Engineer: The surface this nanobody covers is a patch of strands and adjoining loops on a CUB domain-containing protein from Meloidogyne.

The target sequence is: MEGEGKNPLYAECPGEPNILLTPDTPEMEEIRWFNASKFTCYWRIQAPADHYIGVNLTKMEGFKCEQSCYSFVEIKYGNMANSGPRFCCDLPTETLYTEVVGHEVIIITHGYKPGNYSVNLSYSITK

The starting binder is: DVQLQASGGGSVQAGGSLRLSCVASQNIPDNYQVGWYRQVPGSQRERVALIGGYDTLYAGSVEGRFTISRDNAKNSIYLQMNNLKPEDSAVYYCRALYRGQYWGQGTQVTVSS

The predicted pose of the binder on its target:
């Protein structure tokens, strides 16, 4: 399904929707930014079946610290039936790892209000 | 797979300018991130400049001196480096995030005082 650049209701979701880390490229850093009135974007991080994935959210801009995280970064790294932790006030204090080798990570960014939003992320794989 | 070929490095005196070019083997749509990193021996590769969609990001040490741009008609990414300093000496690598992470071979920049 082709969703990037063709969703007229929201700004185009930037960047690669599926990131595969391999032993040859076991680490990756990226920045994604969102400068639209409202957005919901997601992408997947995948690894070989015998590896864990680590995700480190090292910077957030534009996501406001309020009574609830109405604009947020969500990192789903466990059971897909459950929401992952959501970040809008504080960054995680440590890298978040998948609990089981072969699981993927889904990252969701949601912007409730117009603004300039960005996230800095690093991904790694390990055995 | 995307192949990236970086060029334009060389030796210059401090205060000089260089323009790096990186040619990709295929078109990379504007909403995908491309950029430049640099590395000195014994250190980790550091981010210099990124461009994706309509935004750019620069390392603080190069802001105001370096400009990243892209020309998708030529499958090219550029880094204009002005007012070069000896601490800018490094191997510069272009990187694309499009169906994977791909790196160029690197081009050496040497700035003498």
């Amino acid at each position: 399904m082709e969703g990037e650049g063709k969703n007229p209701l929201y700004a185009e979701c930037p960047g690669e929707p599926n990131i595969l880390l391999t032993p040859d490229t076991p680490e990756m850093e990226e920045i994604r930014w969102f400068n639209a009135s409202k957005f919901t974007c997601y992408w997947r991080i995948q690894a070989p079946a015998d590896h864990y994935i680590g995700v480190n959210l090292t910077k957030m801009e534009g996501f406001k610290c309020e009574q609830s995280c109405y604009s947020f970064v969500e990192i789903k790294y466990g059971n897909m039936a459950n929401s992952g932790p959501r970040f809008c006030c504080d960054l995680p204090t440590e890298t978040l790892y998948t609990e089981v080798v072969g699981h993927e990570v889904i990252i969701i960014t949601h912007g409730y209000k117009p603004g300039n939003y960005s996230v800095n992320l690093s991904y790694s794989i390990t055995k | 797979d995307v192949q990236l070929q970086a060029s334009g490095g060389g030796s210059v005196q401090a205060g000089g300018s260089l323009r790096l070019s990186c040619v990709a083997s295929q078109n990379i749509p504007d909403n995908y991130q491309v950029g430049w990193y640099r590395q000195v021996p014994g250190s980790q590769r550091e981010r210099v400049a990124l461009i994706g969609g309509y935004d750019t990001l620069y390392a603080g040490s190069v802001e105001g001196r370096f400009t990243i741009s892209r020309d998708n008609a030529k499958n090219s990414i550029y880094l204009q480096m002005n007012n070069l300093k000896p601490e800018d000496s490094a191997v510069y690598y272009c990187r694309a995030l499009y169906r994977g992470q791909y790196w160029g071979q690197g081009t050496q920049v040497t700035v003498s005082s």

How do they meet?

Analyst: All structures and binding outcomes here are computed, not measured. Numbering is sequential along each chain, with no antibody scheme. The binder's CDR1 loop lies against target Pro14 through Pro17, CDR2 covers target Ile31 and Trp33, and CDR3 reaches target Glu16, Met28 and Glu29. Binder Arg47, in the framework, forms a salt bridge with that Glu29.

Engineer: Call the best design at any point the parent sequence. Is R99P an improvement or a regression?

Analyst: A large predicted regression. Binder Arg99, in CDR3, hydrogen-bonds through its backbone to target Glu16, while the mutant has no reliable placement. Proline lacks an amide hydrogen and restricts the backbone, either of which could disrupt this loop.

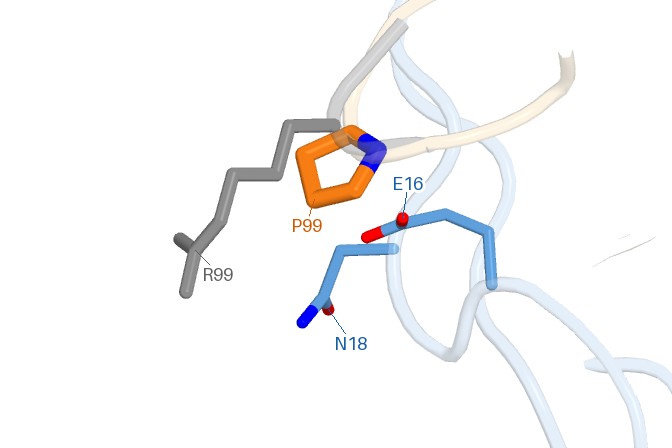
R99P is overlaid on the parent pose near target Glu16 and Asn18, with the old side chain gray, the new one orange and target residues blue. Each close-up shows one of several predicted models, with close polar atoms joined by dashes; the text goes by what most predictions agree on, which may be fewer bonds.

Engineer: How does the D55F mutant bind compared with the parent sequence?

Analyst: Much more weakly, by prediction. Binder Asp55, in CDR2, rests against target Trp33 and hydrogen-bonds to it. Phenylalanine cannot make that side-chain bond and may be too bulky, though the mutant's position is too uncertain to tell.

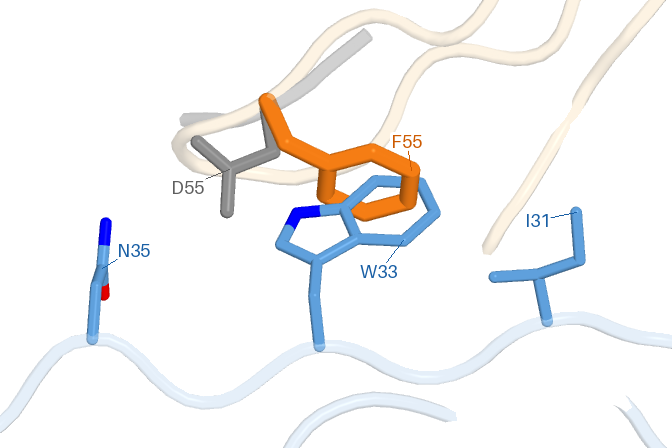
D55F is overlaid on the parent pose near target Ile31, Trp33 and Asn35.

Engineer: Is Q33F worse at binding?

Analyst: Yes, it is predicted to be far worse. Binder Gln33, in CDR1, hydrogen-bonds to the backbone of target Ile31. No convincing complex emerges with phenylalanine, plausibly because its ring offers that backbone no polar partner.

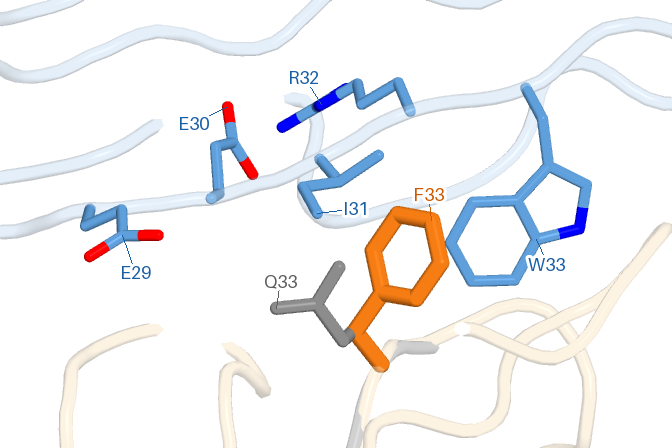
Q33F is overlaid on the parent pose beside target Glu29 through Trp33.

Engineer: Is D55Y together with R99T harmful or helpful?

Analyst: Harmful, the predictions suggest. The original binder residues hydrogen-bond to target Trp33 and Glu16, respectively. The mutant cannot be placed with confidence, and neither change can be blamed separately.

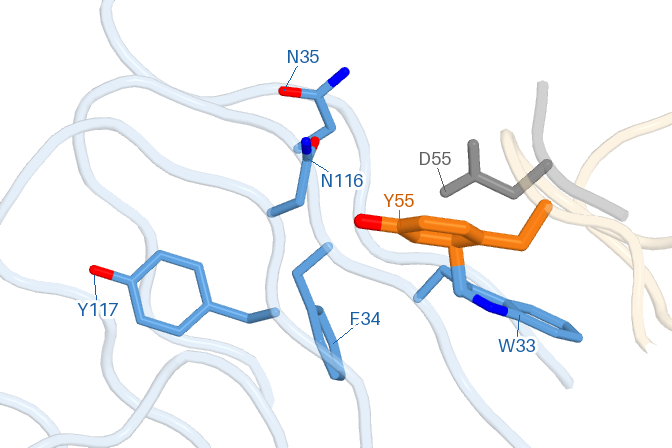
D55Y is shown with target Trp33, Phe34 and Asn35.

Engineer: Does N31H make this a weaker binder?

Analyst: Not weaker, just about equivalent as modelled. Binder Asn31, in CDR1, touches target Pro14 and shares a backbone hydrogen bond with target Gly15. Histidine keeps the proline contact, but the pose shifts and the bond disappears, suggesting some tolerance here. The change is not kept.

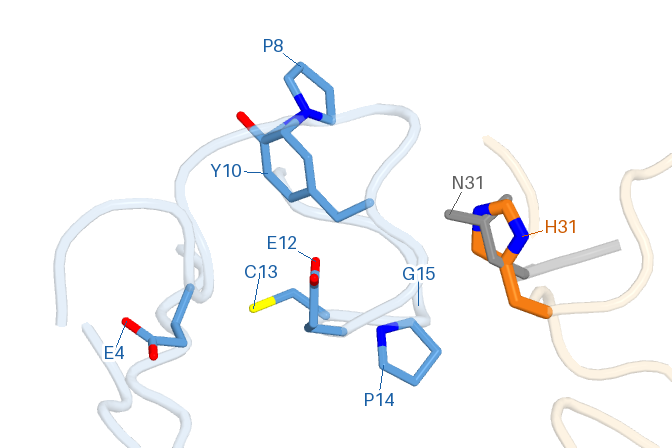
N31H is shown with target residues including Glu12, Pro14 and Gly15.

Engineer: With D55Y and L97I, does the binder become less sticky?

Analyst: Yes, far less sticky in the prediction. Binder Asp55 meets target Trp33, and binder Leu97, in CDR3, sits against target Met28. The mutant's contacts are uncertain. Isoleucine branches nearer the backbone and might fit poorly, but the tyrosine could also be responsible.

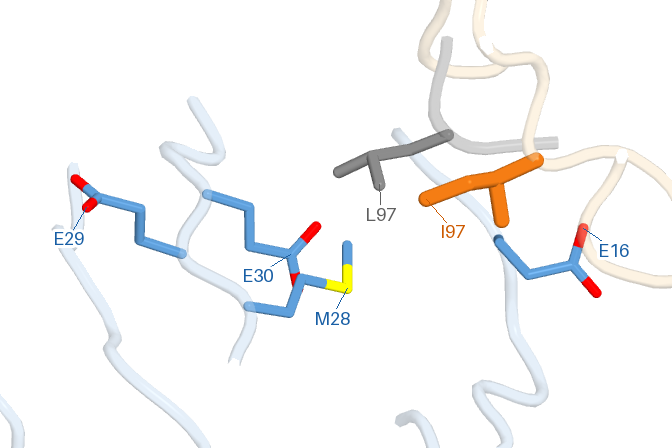
L97I is shown with target Glu16, Met28, Glu29 and Glu30.

Engineer: Is L50H an improvement or a regression?

Analyst: A large computed regression. Binder Leu50, in CDR2, makes a hydrophobic contact with target Ile31. Histidine yields no dependable pose, perhaps because a polar ring suits that nonpolar neighbor badly.

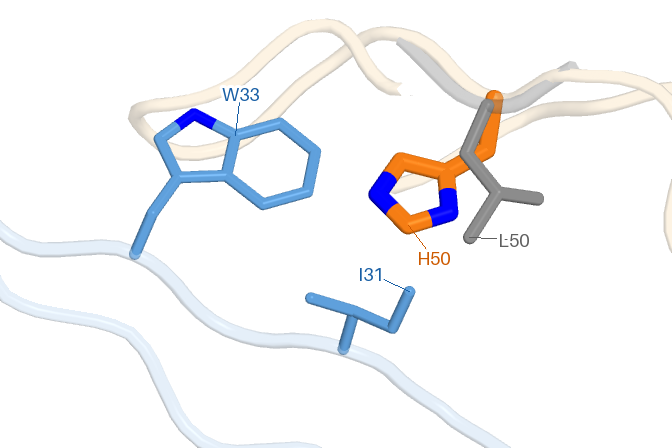
L50H is overlaid on the parent pose near target Ile31 and Trp33.

Engineer: How does the mutant with G52R and L57M bind?

Analyst: About as the parent sequence is predicted to, so the pair is not adopted. In CDR2, binder Gly52 hydrogen-bonds through its backbone to target Trp33. Arginine lies against target Pro14 and Trp33 and bonds to the latter's backbone. Binder Leu57 touches target Ile31, while methionine reaches Trp33 too. Target Glu29 also gains a hydrogen bond from binder Tyr37 and a salt bridge from binder Arg95. Extra contacts need not bring a net gain.

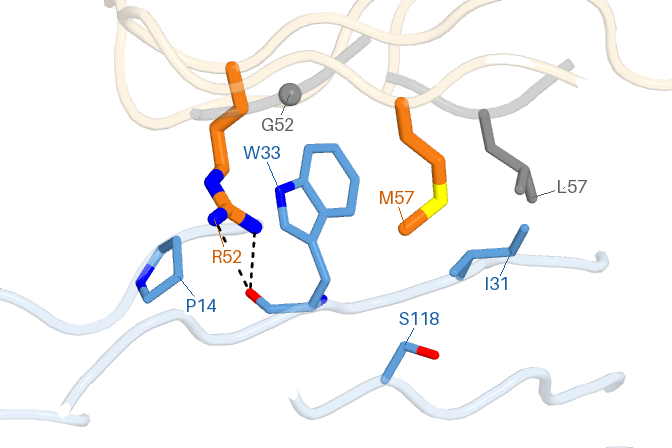
G52R and L57M are shown with target Pro14, Ile31, Trp33 and Ser118.

Engineer: Is G52D worse at binding?

Analyst: Yes, much worse as computed. Glycine's backbone bond to target Trp33 gives way to an unresolved arrangement. Since arginine is tolerated here, at least alongside L57M, size alone seems an unlikely cause. Negative charge at this spot may suit the acidic target poorly.

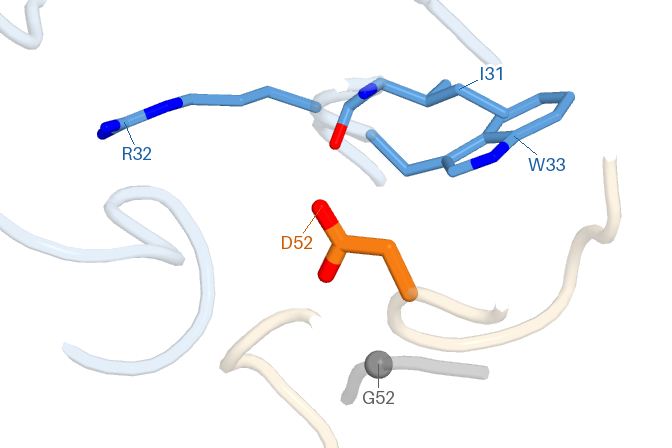
G52D is shown with target Ile31, Arg32 and Trp33.

Engineer: Is D55G harmful or helpful?

Analyst: Helpful, by prediction, and this mutant becomes the parent sequence. Glycine gives up aspartate's hydrogen bond and only grazes target Trp33, while binder Tyr37, in the framework, gains a hydrogen bond to target Glu29. Removing the side chain may let CDR2 settle more comfortably, since glycine allows backbone shapes that other residues resist.

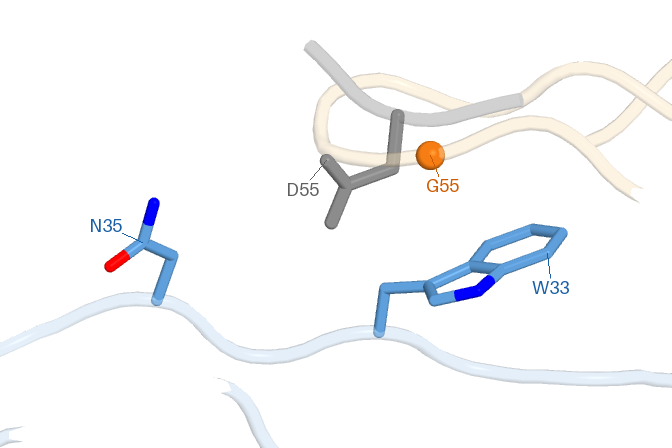
D55G is shown with target Trp33 and Asn35.

Engineer: Does Y32S weaken this new parent sequence?

Analyst: Yes, predicted binding is far weaker. Binder Tyr32, in CDR1, lies across target Gly15 and Glu16. With serine the binder finds no clear placement, probably because so short a side chain cannot replace the ring's broad surface.

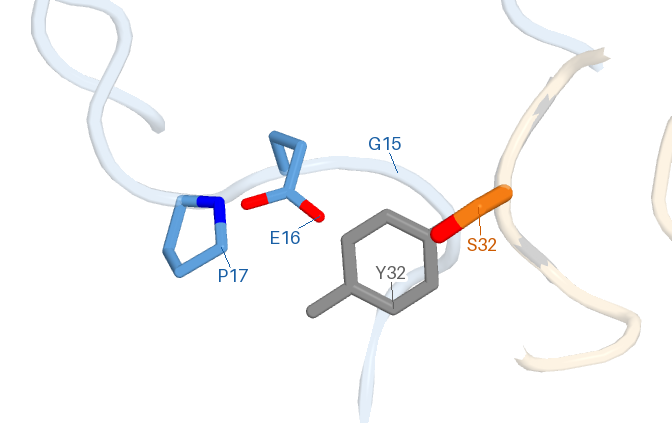
Y32S is shown with target Gly15, Glu16 and Pro17.

Engineer: With G55I, does the binder become less sticky?

Analyst: Yes, it is expected to be much less sticky. Binder Gly55 just brushes target Trp33, and isoleucine gives no trustworthy pose. Its branched side chain may crowd or constrain the loop.

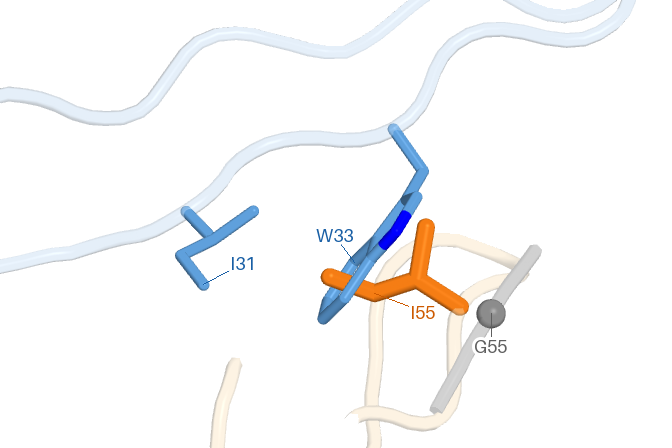
G55I is overlaid on the parent pose near target Ile31 and Trp33.

Engineer: Is G55M an improvement or a regression?

Analyst: A predicted regression. Methionine makes fuller contact with target Trp33 than glycine does, and binder Asn31 gains a hydrogen bond to the backbone of target Cys13. Those contacts don't explain the loss; the cost may lie in loop shape.

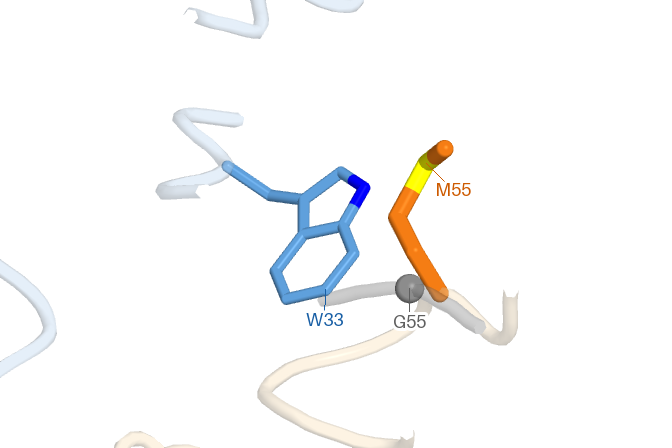
G55M is shown with target Trp33.

Engineer: How does L57M on its own compare with the parent sequence?

Analyst: It is modelled to bind more tightly, and is carried forward alongside Gly55. In this background, leucine and methionine both touch target Ile31 and Trp33. The partners are unchanged, so a better fit by the flexible, unbranched methionine is only an inference.

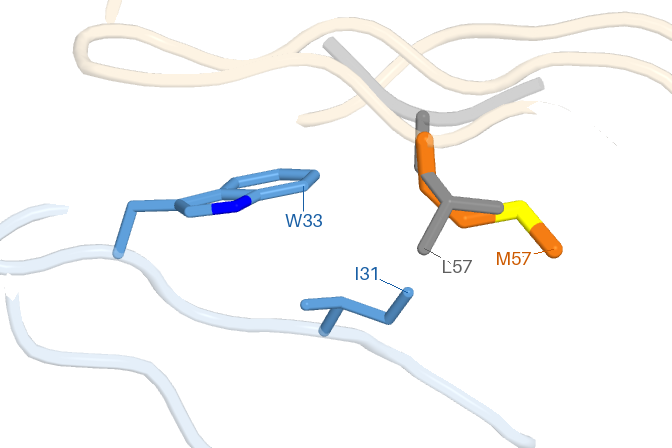
L57M is shown with target Ile31 and Trp33.

Engineer: Is Y32L worse at binding?

Analyst: Yes, far worse in the prediction. Tyrosine covers target Gly15 and Glu16, whereas the leucine mutant cannot be positioned reliably. With serine also failing, this site seems to need tyrosine's flat ring, its hydroxyl, or both.

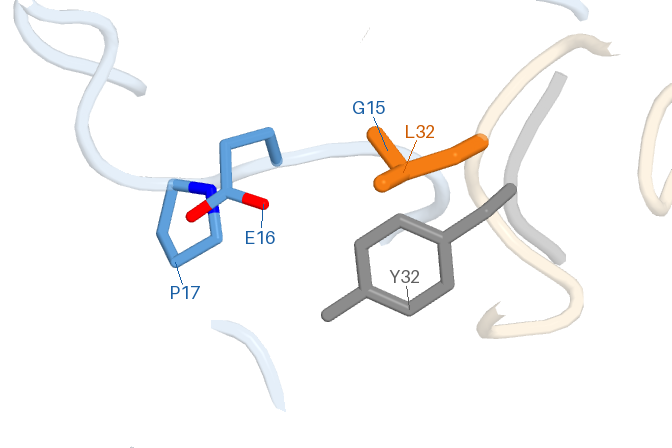
Y32L is overlaid on the parent pose near target Gly15, Glu16 and Pro17.

Engineer: Is Y98A harmful or helpful?

Analyst: Very harmful, as computed. Binder Tyr98, in CDR3, hardly meets target Glu16, and the same holds for alanine. Next door, binder Arg99 loses its backbone bond to Glu16 and gains hydrogen bonds to the target's Leu20 backbone and Gln46. Tyrosine may support the loop's shape, but direct contacts don't account for so large a loss.

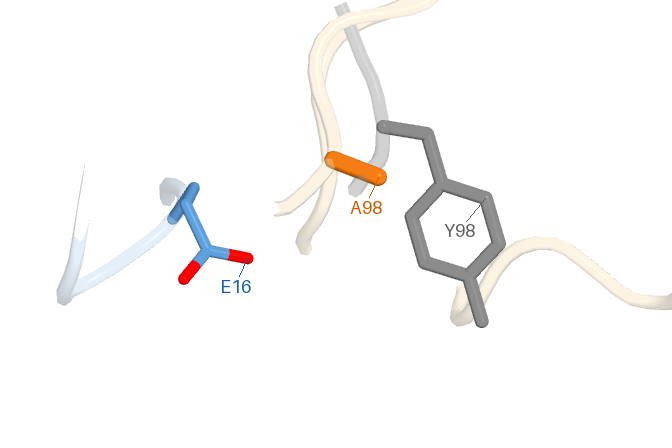
Y98A is shown with target Glu16.

Engineer: Do M57D and G100R together make a weaker binder?

Analyst: Not weaker; stronger, by prediction, and both enter the parent sequence. Binder Asp57 sits against target Ile31 and Trp33, as methionine does. In CDR3, binder Gly100 has no lasting contact, while arginine skims target Leu20 and Thr22. Binder Tyr37 now presses against target Glu29, and binder Arg99 gains a backbone-to-backbone bond with target Leu20. Arginine may help position CDR3 or complement the target's negative charge, but neither change can be credited alone.

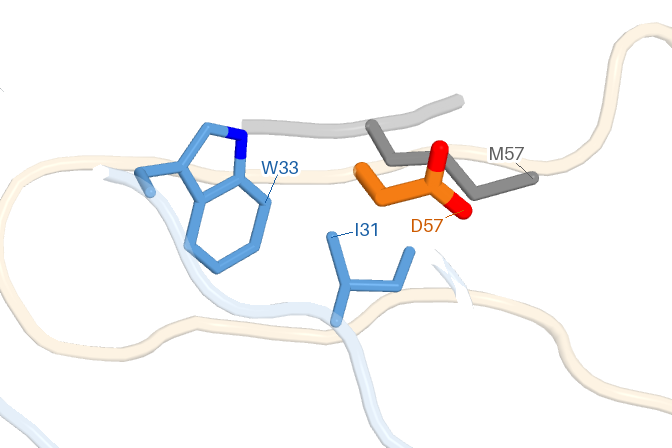
M57D is shown with target Ile31 and Trp33.

Engineer: With G55K, does the binder become less sticky?

Analyst: Yes, less sticky as modelled, so glycine stays. Lysine rests on target Trp33, which glycine scarcely reaches. Binder Arg47 also gains contact with target Ile31, and binder Arg100 with target Leu20. Again the added contacts don't explain the loss, which fits a loop that prefers glycine here.

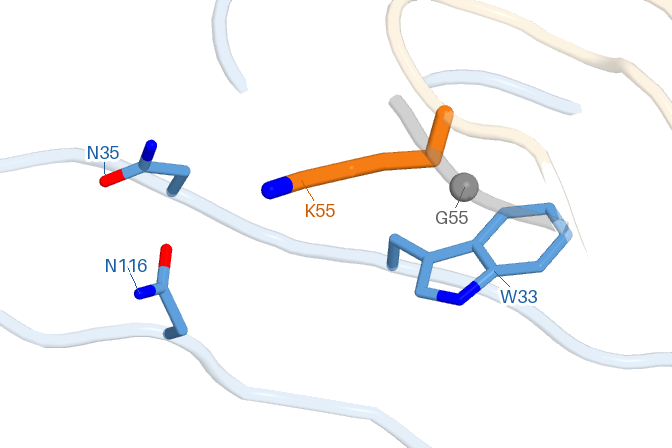
G55K is shown with target Trp33, Asn35 and Asn116.

Engineer: Which design is best overall?

Analyst: The one carrying D55G, L57D and G100R relative to the start. It is predicted to bind far better than the starting binder, with a confidently modelled interface.

Its sequence is: DVQLQASGGGSVQAGGSLRLSCVASQNIPDNYQVGWYRQVPGSQRERVALIGGYGTDYAGSVEGRFTISRDNAKNSIYLQMNNLKPEDSAVYYCRALYRRQYWGQGTQVTVSS

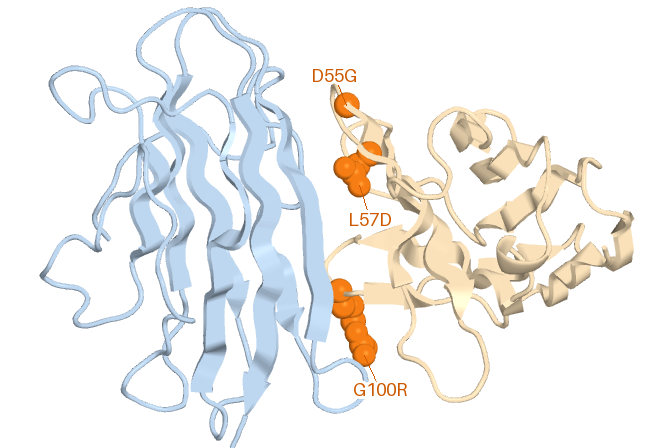
The final complex is shown with the target pale blue, the binder pale orange and side chains that differ from the start as orange spheres.

Engineer: What does this target want from a binder?

Analyst: The predictions favor nonpolar contact supported by hydrogen bonds to the target's backbone. Binder Tyr32 covers target Gly15 through Pro17, binder Leu50 meets target Ile31, binder Tyr54 meets target Pro14, Trp33 and Asn35, and binder Leu97 meets target Met28 and Glu30. The bonds to the backbone come from binder Asn31, Gln33, Arg95, Arg99 and Gln101, while binder Tyr37 and Arg47 give target Glu29 polar and positive partners. Several of these are never varied, so their roles rest on the modelled structure alone.

On the binder, the clearest predicted preferences are tyrosine at 32 and 98, polar glutamine at 33, nonpolar leucine at 50 and glycine at 55. Position 57 is more permissive, accepting methionine, or aspartate when paired with Arg100. The predictions argue against proline at 99, aspartate at 52 and bulky side chains at 55, even ones that add contact with target Trp33.